Redesigning a minibinder against a DUF2478 domain-containing protein

The target is a DUF2478 domain-containing protein: MFNSDDRSVVKIGGASAALHGIEADRIVAVQGGETADIQALLSSLAEQWCANGLKVVGVVEDITPGVRKACGGSVLRNVCSGARYALYQDLGSNSTACCLDPAGVADACQDVIREMDACDVVVLSKFGKLEAERSGLLDAFVRAGFLSKPVLTSASPAFSPSYLGFVGQFGALVPADESYLKAWMSRHRH

The starting binder is: SREEQLERIEELSEEFLEKNPDALKMDPLEAFEAFQDEMEEEGREGSISLPEFAIYLQIYKRLRQ

Backbone model:
């Protein structure tokens, strides 16, 4: 437990040194491949990390194999609890409009935030259109930064500029490569 | 450059937190919105990103404890 005298001495120099120590890859977004393959990679890593004793929080997209509607028909799945959240509203088989389910995405985001405090890593399905517009899973990205948690996510090429602008000096785009991401996790333990 | 941006993150965030110490008790998104409002009034909007501010806020708060 710190006392008040220690705080006054450390403040001026310590913040600069601590900031310089924060990794340029604290937040990583995978790119390369189909959405379904990327989400399967994130899900597989979350499962492996949980099996190895890490506390993983977050969501991935469960994408049903086979024919999909224009909107995808996928759900968000909480990687620890298995809770499922509707990602898109079902507007019928003839609809050409994609309509996100704001309640499902909001519920997923809040559940991730509630469990984040003690986690070792946060897995967020993607940084996409909603996050670029400051909605969707954005609050989970912010909370992870505040709690100093490493973040694994994805971003399609269309959202690379928005993602890079968002993460600034503390994030990167990385290949969808399991060996790379396992090494990344090892570097960010603790 | 990274060094220049890290200096900007520290300078702007620390100035804001010294002027607005209650921000240390806010939700990070709320604190960032207040930070952006002040930067906009000073003509410095967009100087640092939300995660950059949130990460610095955590460091600042930890070192003051």
């Amino acid at each position: 437990m710190f006392n008040s005298d220690d705080r006054s001495v450390v403040k001026i120099g310590g913040a600069s040194a601590a900031l310089h120590g924060i990794e340029a890859d604290r937040i990583v977004a995978v790119q390369g491949g189909e959405t379904a393959d990327i989400q399967a990679l994130l899900s597989s890593l979350a499962e492996q990390w949980c099996a190895n004793g890490l506390k993983v929080v977050g969501v991935v997209e469960d994408i049903t194999p086979g024919v999909r509607k224009a909107c995808g028909g996928s759900v968000l799945r909480n990687v620890c609890s298995g809770a499922r959240y509707a990602l898109y509203q079902d507007l019928g088989s003839n609809s050409t409009a994609c309509c996100l389910d704001p309640a499902g995405v909001a519920d997923a985001c809040q559940d991730v935030i509630r469990e984040m405090d003690a986690c070792d890593v946060v897995v967020l399905s993607k940084f996409g259109k909603l996050e670029a517009e400051r909605s969707g899973l954005l609050d989970a990205f912010v909370r992870a930064g505040f709690l100093s948690k490493p973040v694994l996510t994805s971003a399609s090429p269309a959202f690379s500029p928005s993602y890079l602008g968002f993460v600034g000096q503390f994030g990167a785009l990385v290949p969808a490569d399991e060996s790379y991401l396992k090494a990344w996790m090892s570097r960010h333990r603790h | 450059s990274r060094e220049e941006q890290l200096e900007r993150i520290e300078e702007l965030s620390e100035e804001f937190l010294e002027k607005n110490p209650d921000a240390l008790k806010m939700d990070p998104l709320e604190a960032f919105e207040a930070f952006q409002d002040e930067m906009e009034e000073e003509g410095r909007e967009g100087s640092i990103s939300l995660p950059e501010f949130a990460i610095y806020l955590q460091i600042y708060k930890r070192l003051r404890q």

All structures and effects described here are predictions from a structural model, unverified by experiment.

If the binder is given Arg2 to Gly, Glu18 to Gln and Arg64 to His, it is predicted to bind far worse. Only Arg2 starts with steady contacts, including hydrogen bonds to the backbone of target Ile22 and Gln169. Glycine has no side chain to make them, which may be why this mutant has no reliable placement. The starting binder remains the working design.

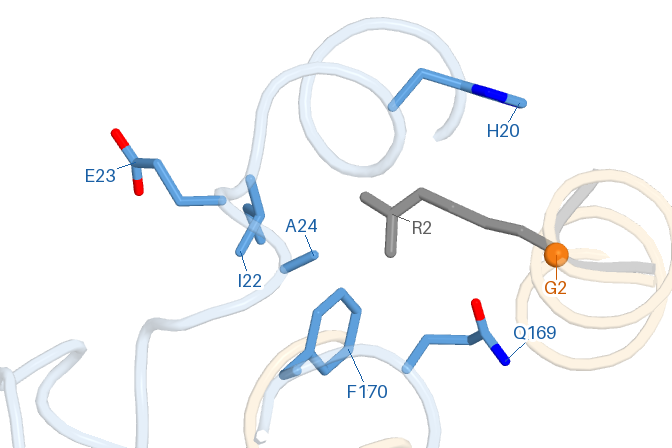
Arg2 to Gly near target Ile22 and Gln169, with the old side chain gray, the new residue orange and the target's residues blue. Dashes in these pictures mark polar contacts in a single prediction; the text counts only contacts that most of the models share.

The short version for Arg2 to Glu, Glu18 to Lys and Glu52 to Asn: much worse predicted binding. Glutamate cannot donate hydrogen bonds as arginine does, and asparagine shortens a side chain that lies against target Gly168 and Phe170. Either could matter, but the modelled complex is too uncertain to tell.

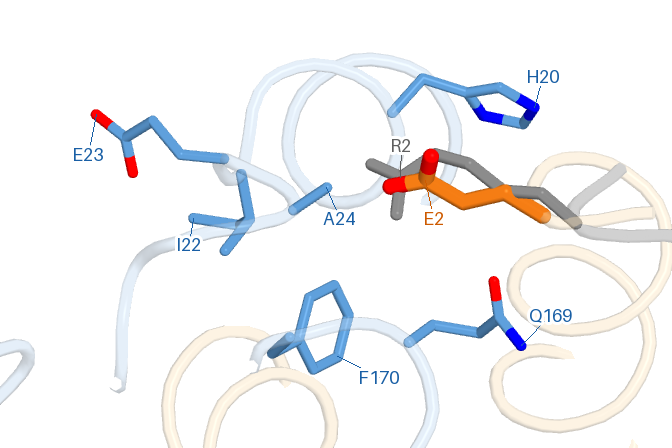
Arg2 to Glu, overlaid on the working design's pose, near target Ile22 and Gln169.

The Glu10 to Arg and Leu50 to Pro replacements sharply reduce predicted affinity. In the working design, Glu10 hydrogen-bonds to target Ser16 and Leu50 rests on target Val142 and Phe166. Proline may fill that space poorly or distort its helix, though no dependable pose emerges to show it.

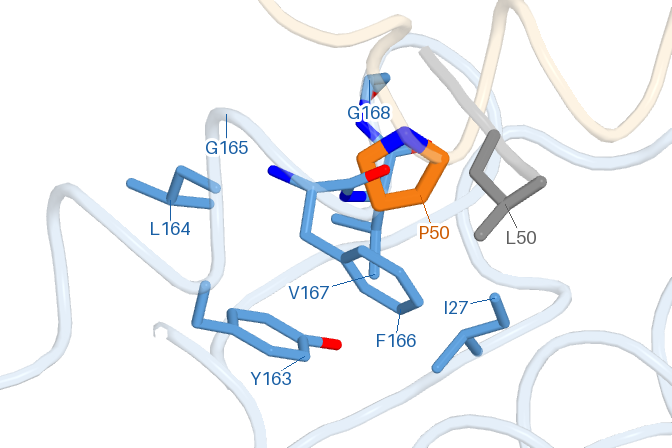
Leu50 to Pro, overlaid on the working design's pose, near target Phe166.

Binding after Arg2 to Thr and Ile59 to Ser is predicted to be far weaker. Ile59 normally covers target Ala15, Ala18, Leu19 and Ile22, a greasy patch that should suit small, polar serine badly, and threonine lacks arginine's reach. Where this mutant would sit is unclear.

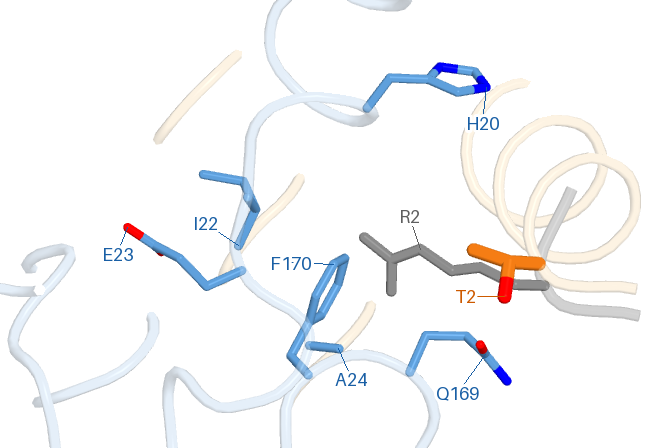
Arg2 to Thr, overlaid on the working design's pose, near target Ile22 and Gln169.

Given Gln5 to His, Leu29 to Arg and Tyr60 to Trp, the binder is predicted to bind worse. Beforehand, Gln5 touches target Gln169, Leu29 grazes target Asp139 and Val142, and Tyr60 has no lasting contact. The new arginine might be repelled by nearby target Arg134, but without a trustworthy complex that is a guess.

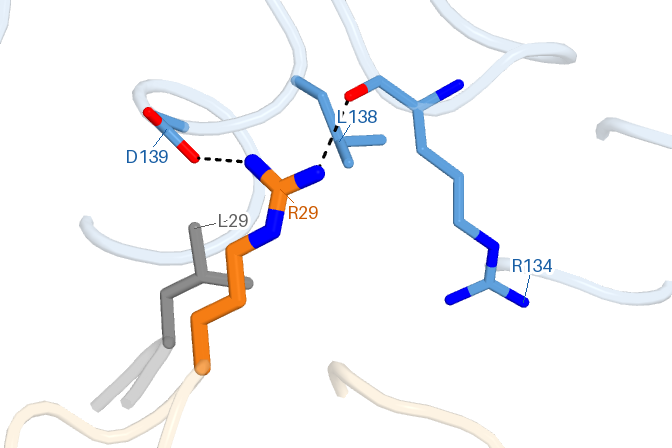
Leu29 to Arg near target Arg134, Leu138 and Asp139.

For Ile9 to Val with Glu15 to Ala, the short version is worse predicted binding. Ile9 leans on target Leu19 and Phe170, while Glu15 has no steady partner on the target. Trimming isoleucine may loosen this hydrophobic fit, although the mutant's own contacts are unresolved.

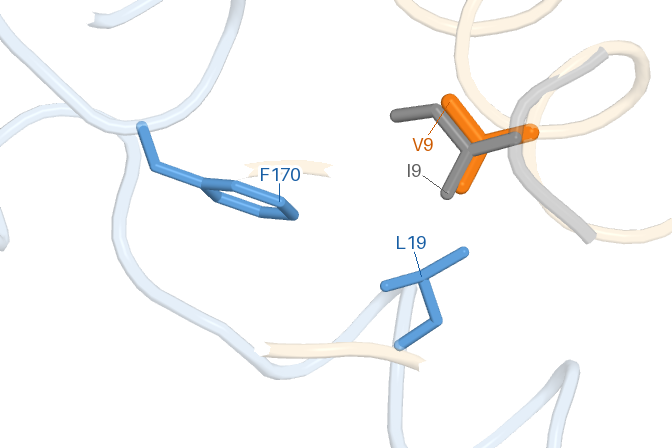
Ile9 to Val beside target Leu19 and Phe170.

The Glu18 to Gln and Leu63 to Val replacements are roughly neutral for predicted affinity. Position 18 stays clear of the target, and valine meets target Gly14 and Ala15 as leucine does, so a smaller hydrophobe seems sufficient. Binder Gln36 loses its hydrogen bond to target Arg134, and Ala54 its contact with target Phe146, at little apparent cost. Neither replacement is kept.

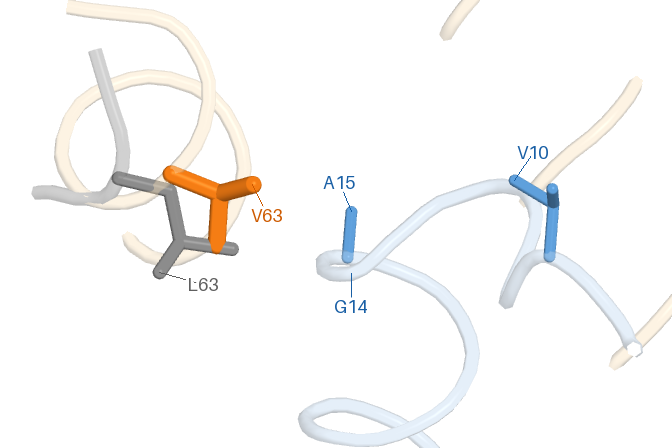
Leu63 to Val beside target Gly14 and Ala15.

Binding after Glu10 to Met, Leu29 to Ile and Tyr56 to Pro is expected to be weaker. Methionine is a poor hydrogen-bond partner for target Ser16. Proline removes the aromatic ring lying on target Ala15 and Leu19 and probably disrupts the binder's fourth helix. With no convincing pose, these effects cannot be separated.

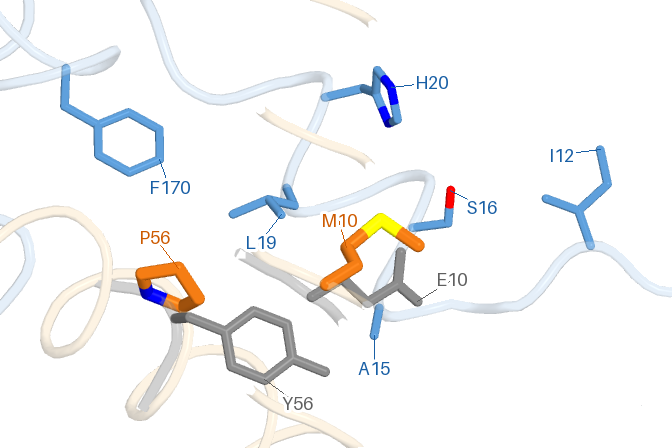
Glu10 to Met and Tyr56 to Pro near target Ala15, Ser16 and Leu19.

If the binder is given Tyr56 to His, Leu57 to Ile and Arg64 to Thr, it is expected to bind far worse. Histidine offers target Ala15 and Leu19 a smaller, more polar ring, and isoleucine reshapes a side chain that rests on target Phe146. Binder Arg64 has no steady contact to lose, but threonine, like isoleucine, branches near the backbone and may strain the helix. The mutant cannot be placed reliably, so these remain possibilities.

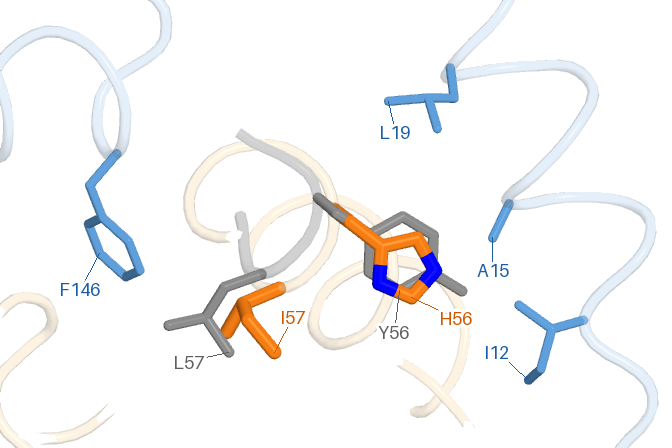
Tyr56 to His and Leu57 to Ile near target Ala15, Leu19 and Phe146.

The short version for Leu29 to Gln, Gln36 to Glu and Pro51 to Ile: far better predicted binding. Ile51 keeps proline's contacts with target Ile27 and Phe166, reaches target Val167, and forms a backbone-to-backbone hydrogen bond with Phe166, plausibly using the amide hydrogen that proline lacks. Glu36 turns the hydrogen bond with target Arg134 into a salt bridge, while Gln29 only skims the surface. Ile51 is an appealing explanation, but no mutant isolates it. All three enter the working design.

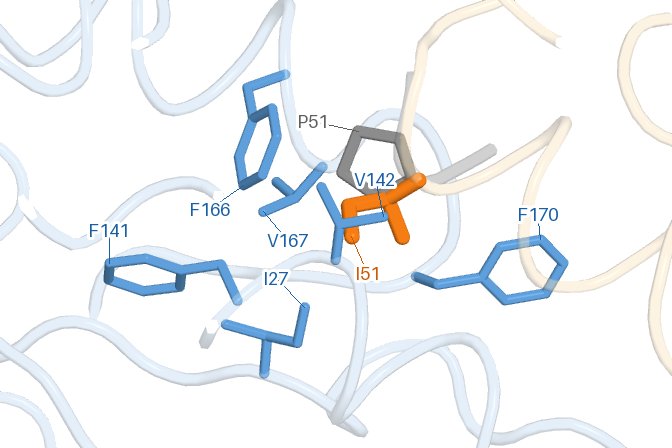
Pro51 to Ile beside target Ile27, Phe166 and Val167.

The Glu14 to Ala and Glu52 to Gly replacements reduce predicted affinity. Position 14 gives up its contact with target Lys11. Glu52 lies on target Gly168 and Phe170 and hydrogen-bonds to the backbone of Gln169, whereas glycine merely brushes Phe170. The binder's neighbouring Ser49, Leu50 and Ile51 also shed contacts, suggesting that the start of the fourth helix loosens.

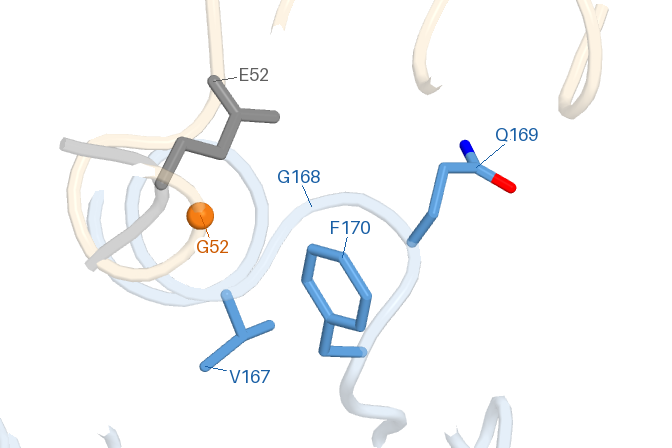
Glu52 to Gly beside target Gly168, Gln169 and Phe170.

Binding after Glu7 to Leu, Glu11 to Thr and Glu18 to Ala is predicted to be about the same. Positions 7 and 11, on the binder's first helix, have no lasting contact before or after. Glu18 has a salt bridge with target Lys11 in the current working design, and alanine removes it, so that bridge appears dispensable. None of these is carried forward.

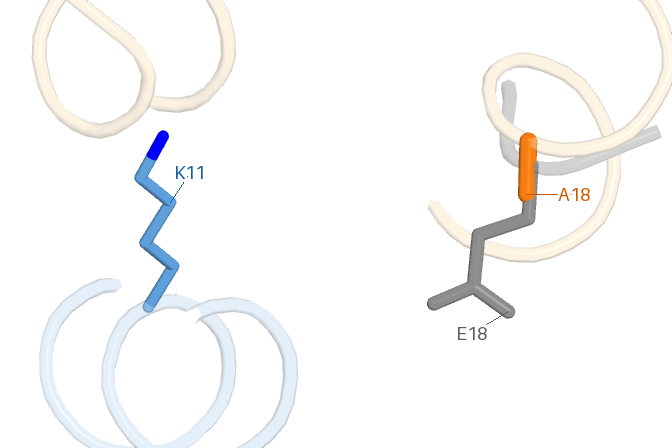
Glu18 to Ala near target Lys11.

Given Tyr56 to Trp and Leu57 to Tyr, the binder is predicted to bind worse. The larger side chains keep the same partners, target Ala15 and Leu19 for position 56 and target Phe146 for position 57. Elsewhere, binder Glu36 loses its salt bridge and binder Lys61 comes off Phe146. The extra bulk may shift the binder without covering anything new.

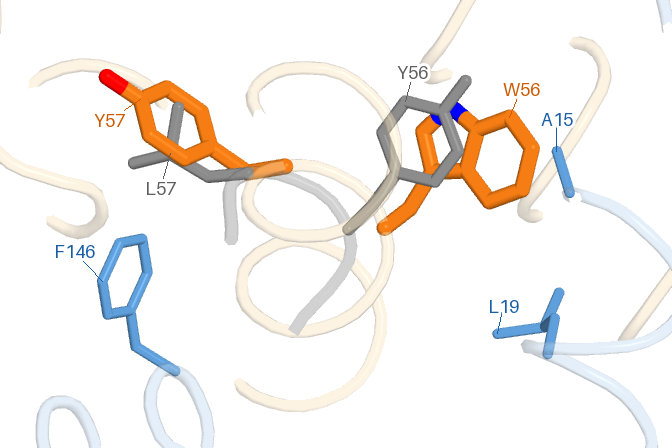
Tyr56 to Trp and Leu57 to Tyr beside target Ala15, Leu19 and Phe146.

For Leu50 to Thr with Gln58 to Arg, the short version is better predicted binding. Threonine still meets target Val142 and Phe166 and adds a hydrogen bond to target Arg134, which no longer pairs with binder Glu36. Having both a methyl and a hydroxyl may suit this border between greasy and charged surface. Arg58 lies on target Phe146 as glutamine does, binder Ala54 returns to that ring, and binder Gln29 settles onto target Leu138 and Val142. The credit cannot be divided between the replacements, and both join the working design.

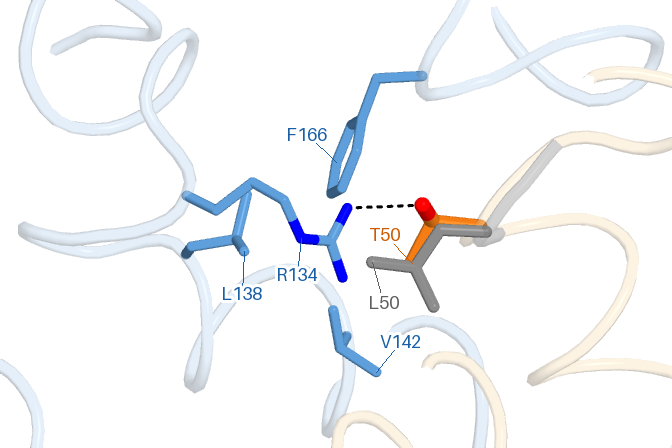
Leu50 to Thr beside target Arg134, Val142 and Phe166.

The Glu3 to Arg, Leu6 to Gln and Glu52 to Asp replacements greatly reduce predicted affinity. Arg3 drops glutamate's hydrogen bond to target His20. Gln6 keeps target Leu19 and gains a hydrogen bond to target Gln169, but loses leucine's contacts with target His20 and Phe170. The shorter Asp52 still bonds to the Gln169 backbone while slipping off target Gly168. Lost packing may outweigh the new polar contact.

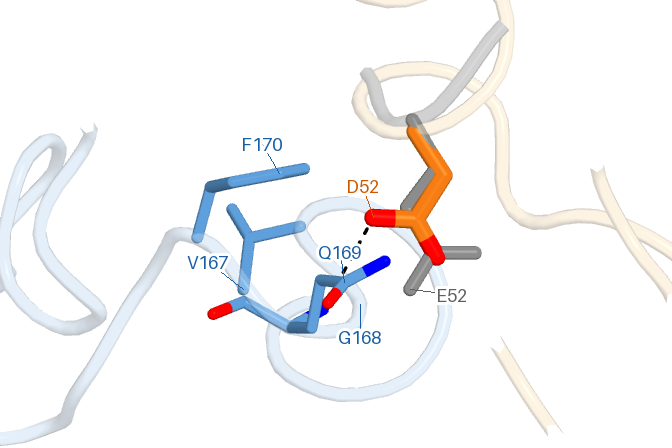
Glu52 to Asp beside target Gly168, Gln169 and Phe170.

Binding after Gln29 to Met and Ile59 to Val is expected to be about the same. Methionine keeps target Leu138 and Val142 and also reaches target Arg134, whose salt bridge with binder Glu36 returns. Valine holds target Ala15 and Ala18 but falls short of Leu19. Gains and losses may cancel, and the working design is unchanged.

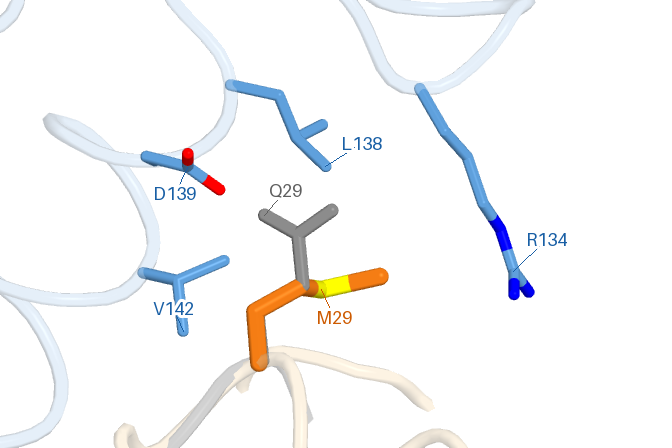
Gln29 to Met beside target Arg134, Leu138 and Val142.

If the binder is given Ile59 to Leu and Lys61 to Phe, it is predicted to bind worse. Leucine trades target Ala15 for Ile22, and phenylalanine sits on target Phe146 as lysine does. Binder Glu3 loses its hydrogen bond to target His20, and binder Gln29 leaves target Leu138 and Val142. Other packing is gained, however, so the contacts do not clearly explain the result.

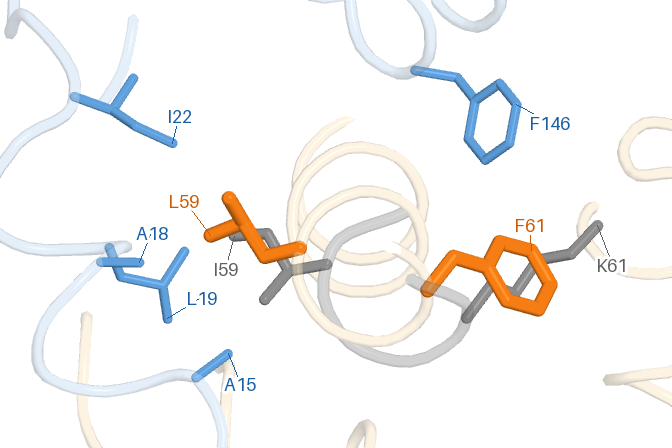
Ile59 to Leu and Lys61 to Phe near target Ala18, Leu19, Ile22 and Phe146.

The best design overall carries Leu29 to Gln, Gln36 to Glu, Leu50 to Thr, Pro51 to Ile and Gln58 to Arg. Its interface is modelled with confidence, and it is predicted to bind far better than the starting binder.

Its sequence is: SREEQLERIEELSEEFLEKNPDALKMDPQEAFEAFEDEMEEEGREGSISTIEFAIYLRIYKRLRQ

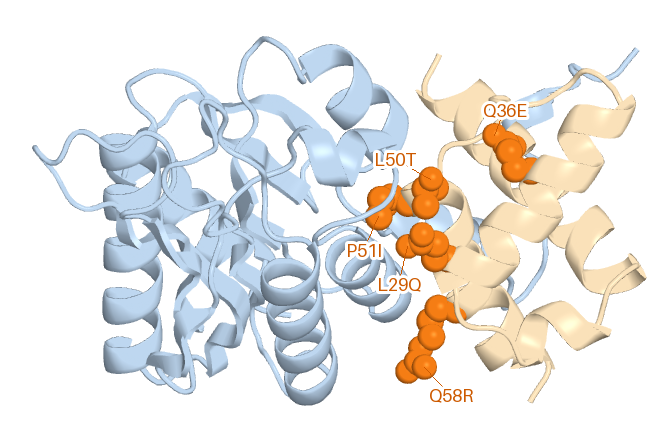
The final complex, with the target pale blue, the binder pale orange and the side chains that differ from the start as orange spheres.

The predictions favor a binder whose fourth helix carries most of the interface. They favor Thr50 between target Arg134 and the hydrophobic surface beside it, a nonpolar residue with a free backbone amide at position 51 against target Phe166, and a full-length glutamate at 52 reaching the backbone of target Gln169. Further along, binder Ile55, Tyr56 and Ile59 cover the greasy patch around target Ala15, Leu19 and Ile22, while binder Leu57, Arg58 and Lys61 gather around target Phe146.

On the binder's first helix, the predictions favor keeping Arg2 for hydrogen bonds to the target backbone, Glu3 for target His20, and hydrophobic Leu6 and Ile9 for target Leu19. Binder positions 7, 11 and 18 look tolerant, as do valine at 63 and, together, methionine at 29 and valine at 59. Since replacements always come in groups, advice on any single position is an inference. With that caution, the predictions argue against proline in the fourth helix, polar residues at 6 or 59, extra bulk at 56 and 57, and shorter side chains at 2 or 52.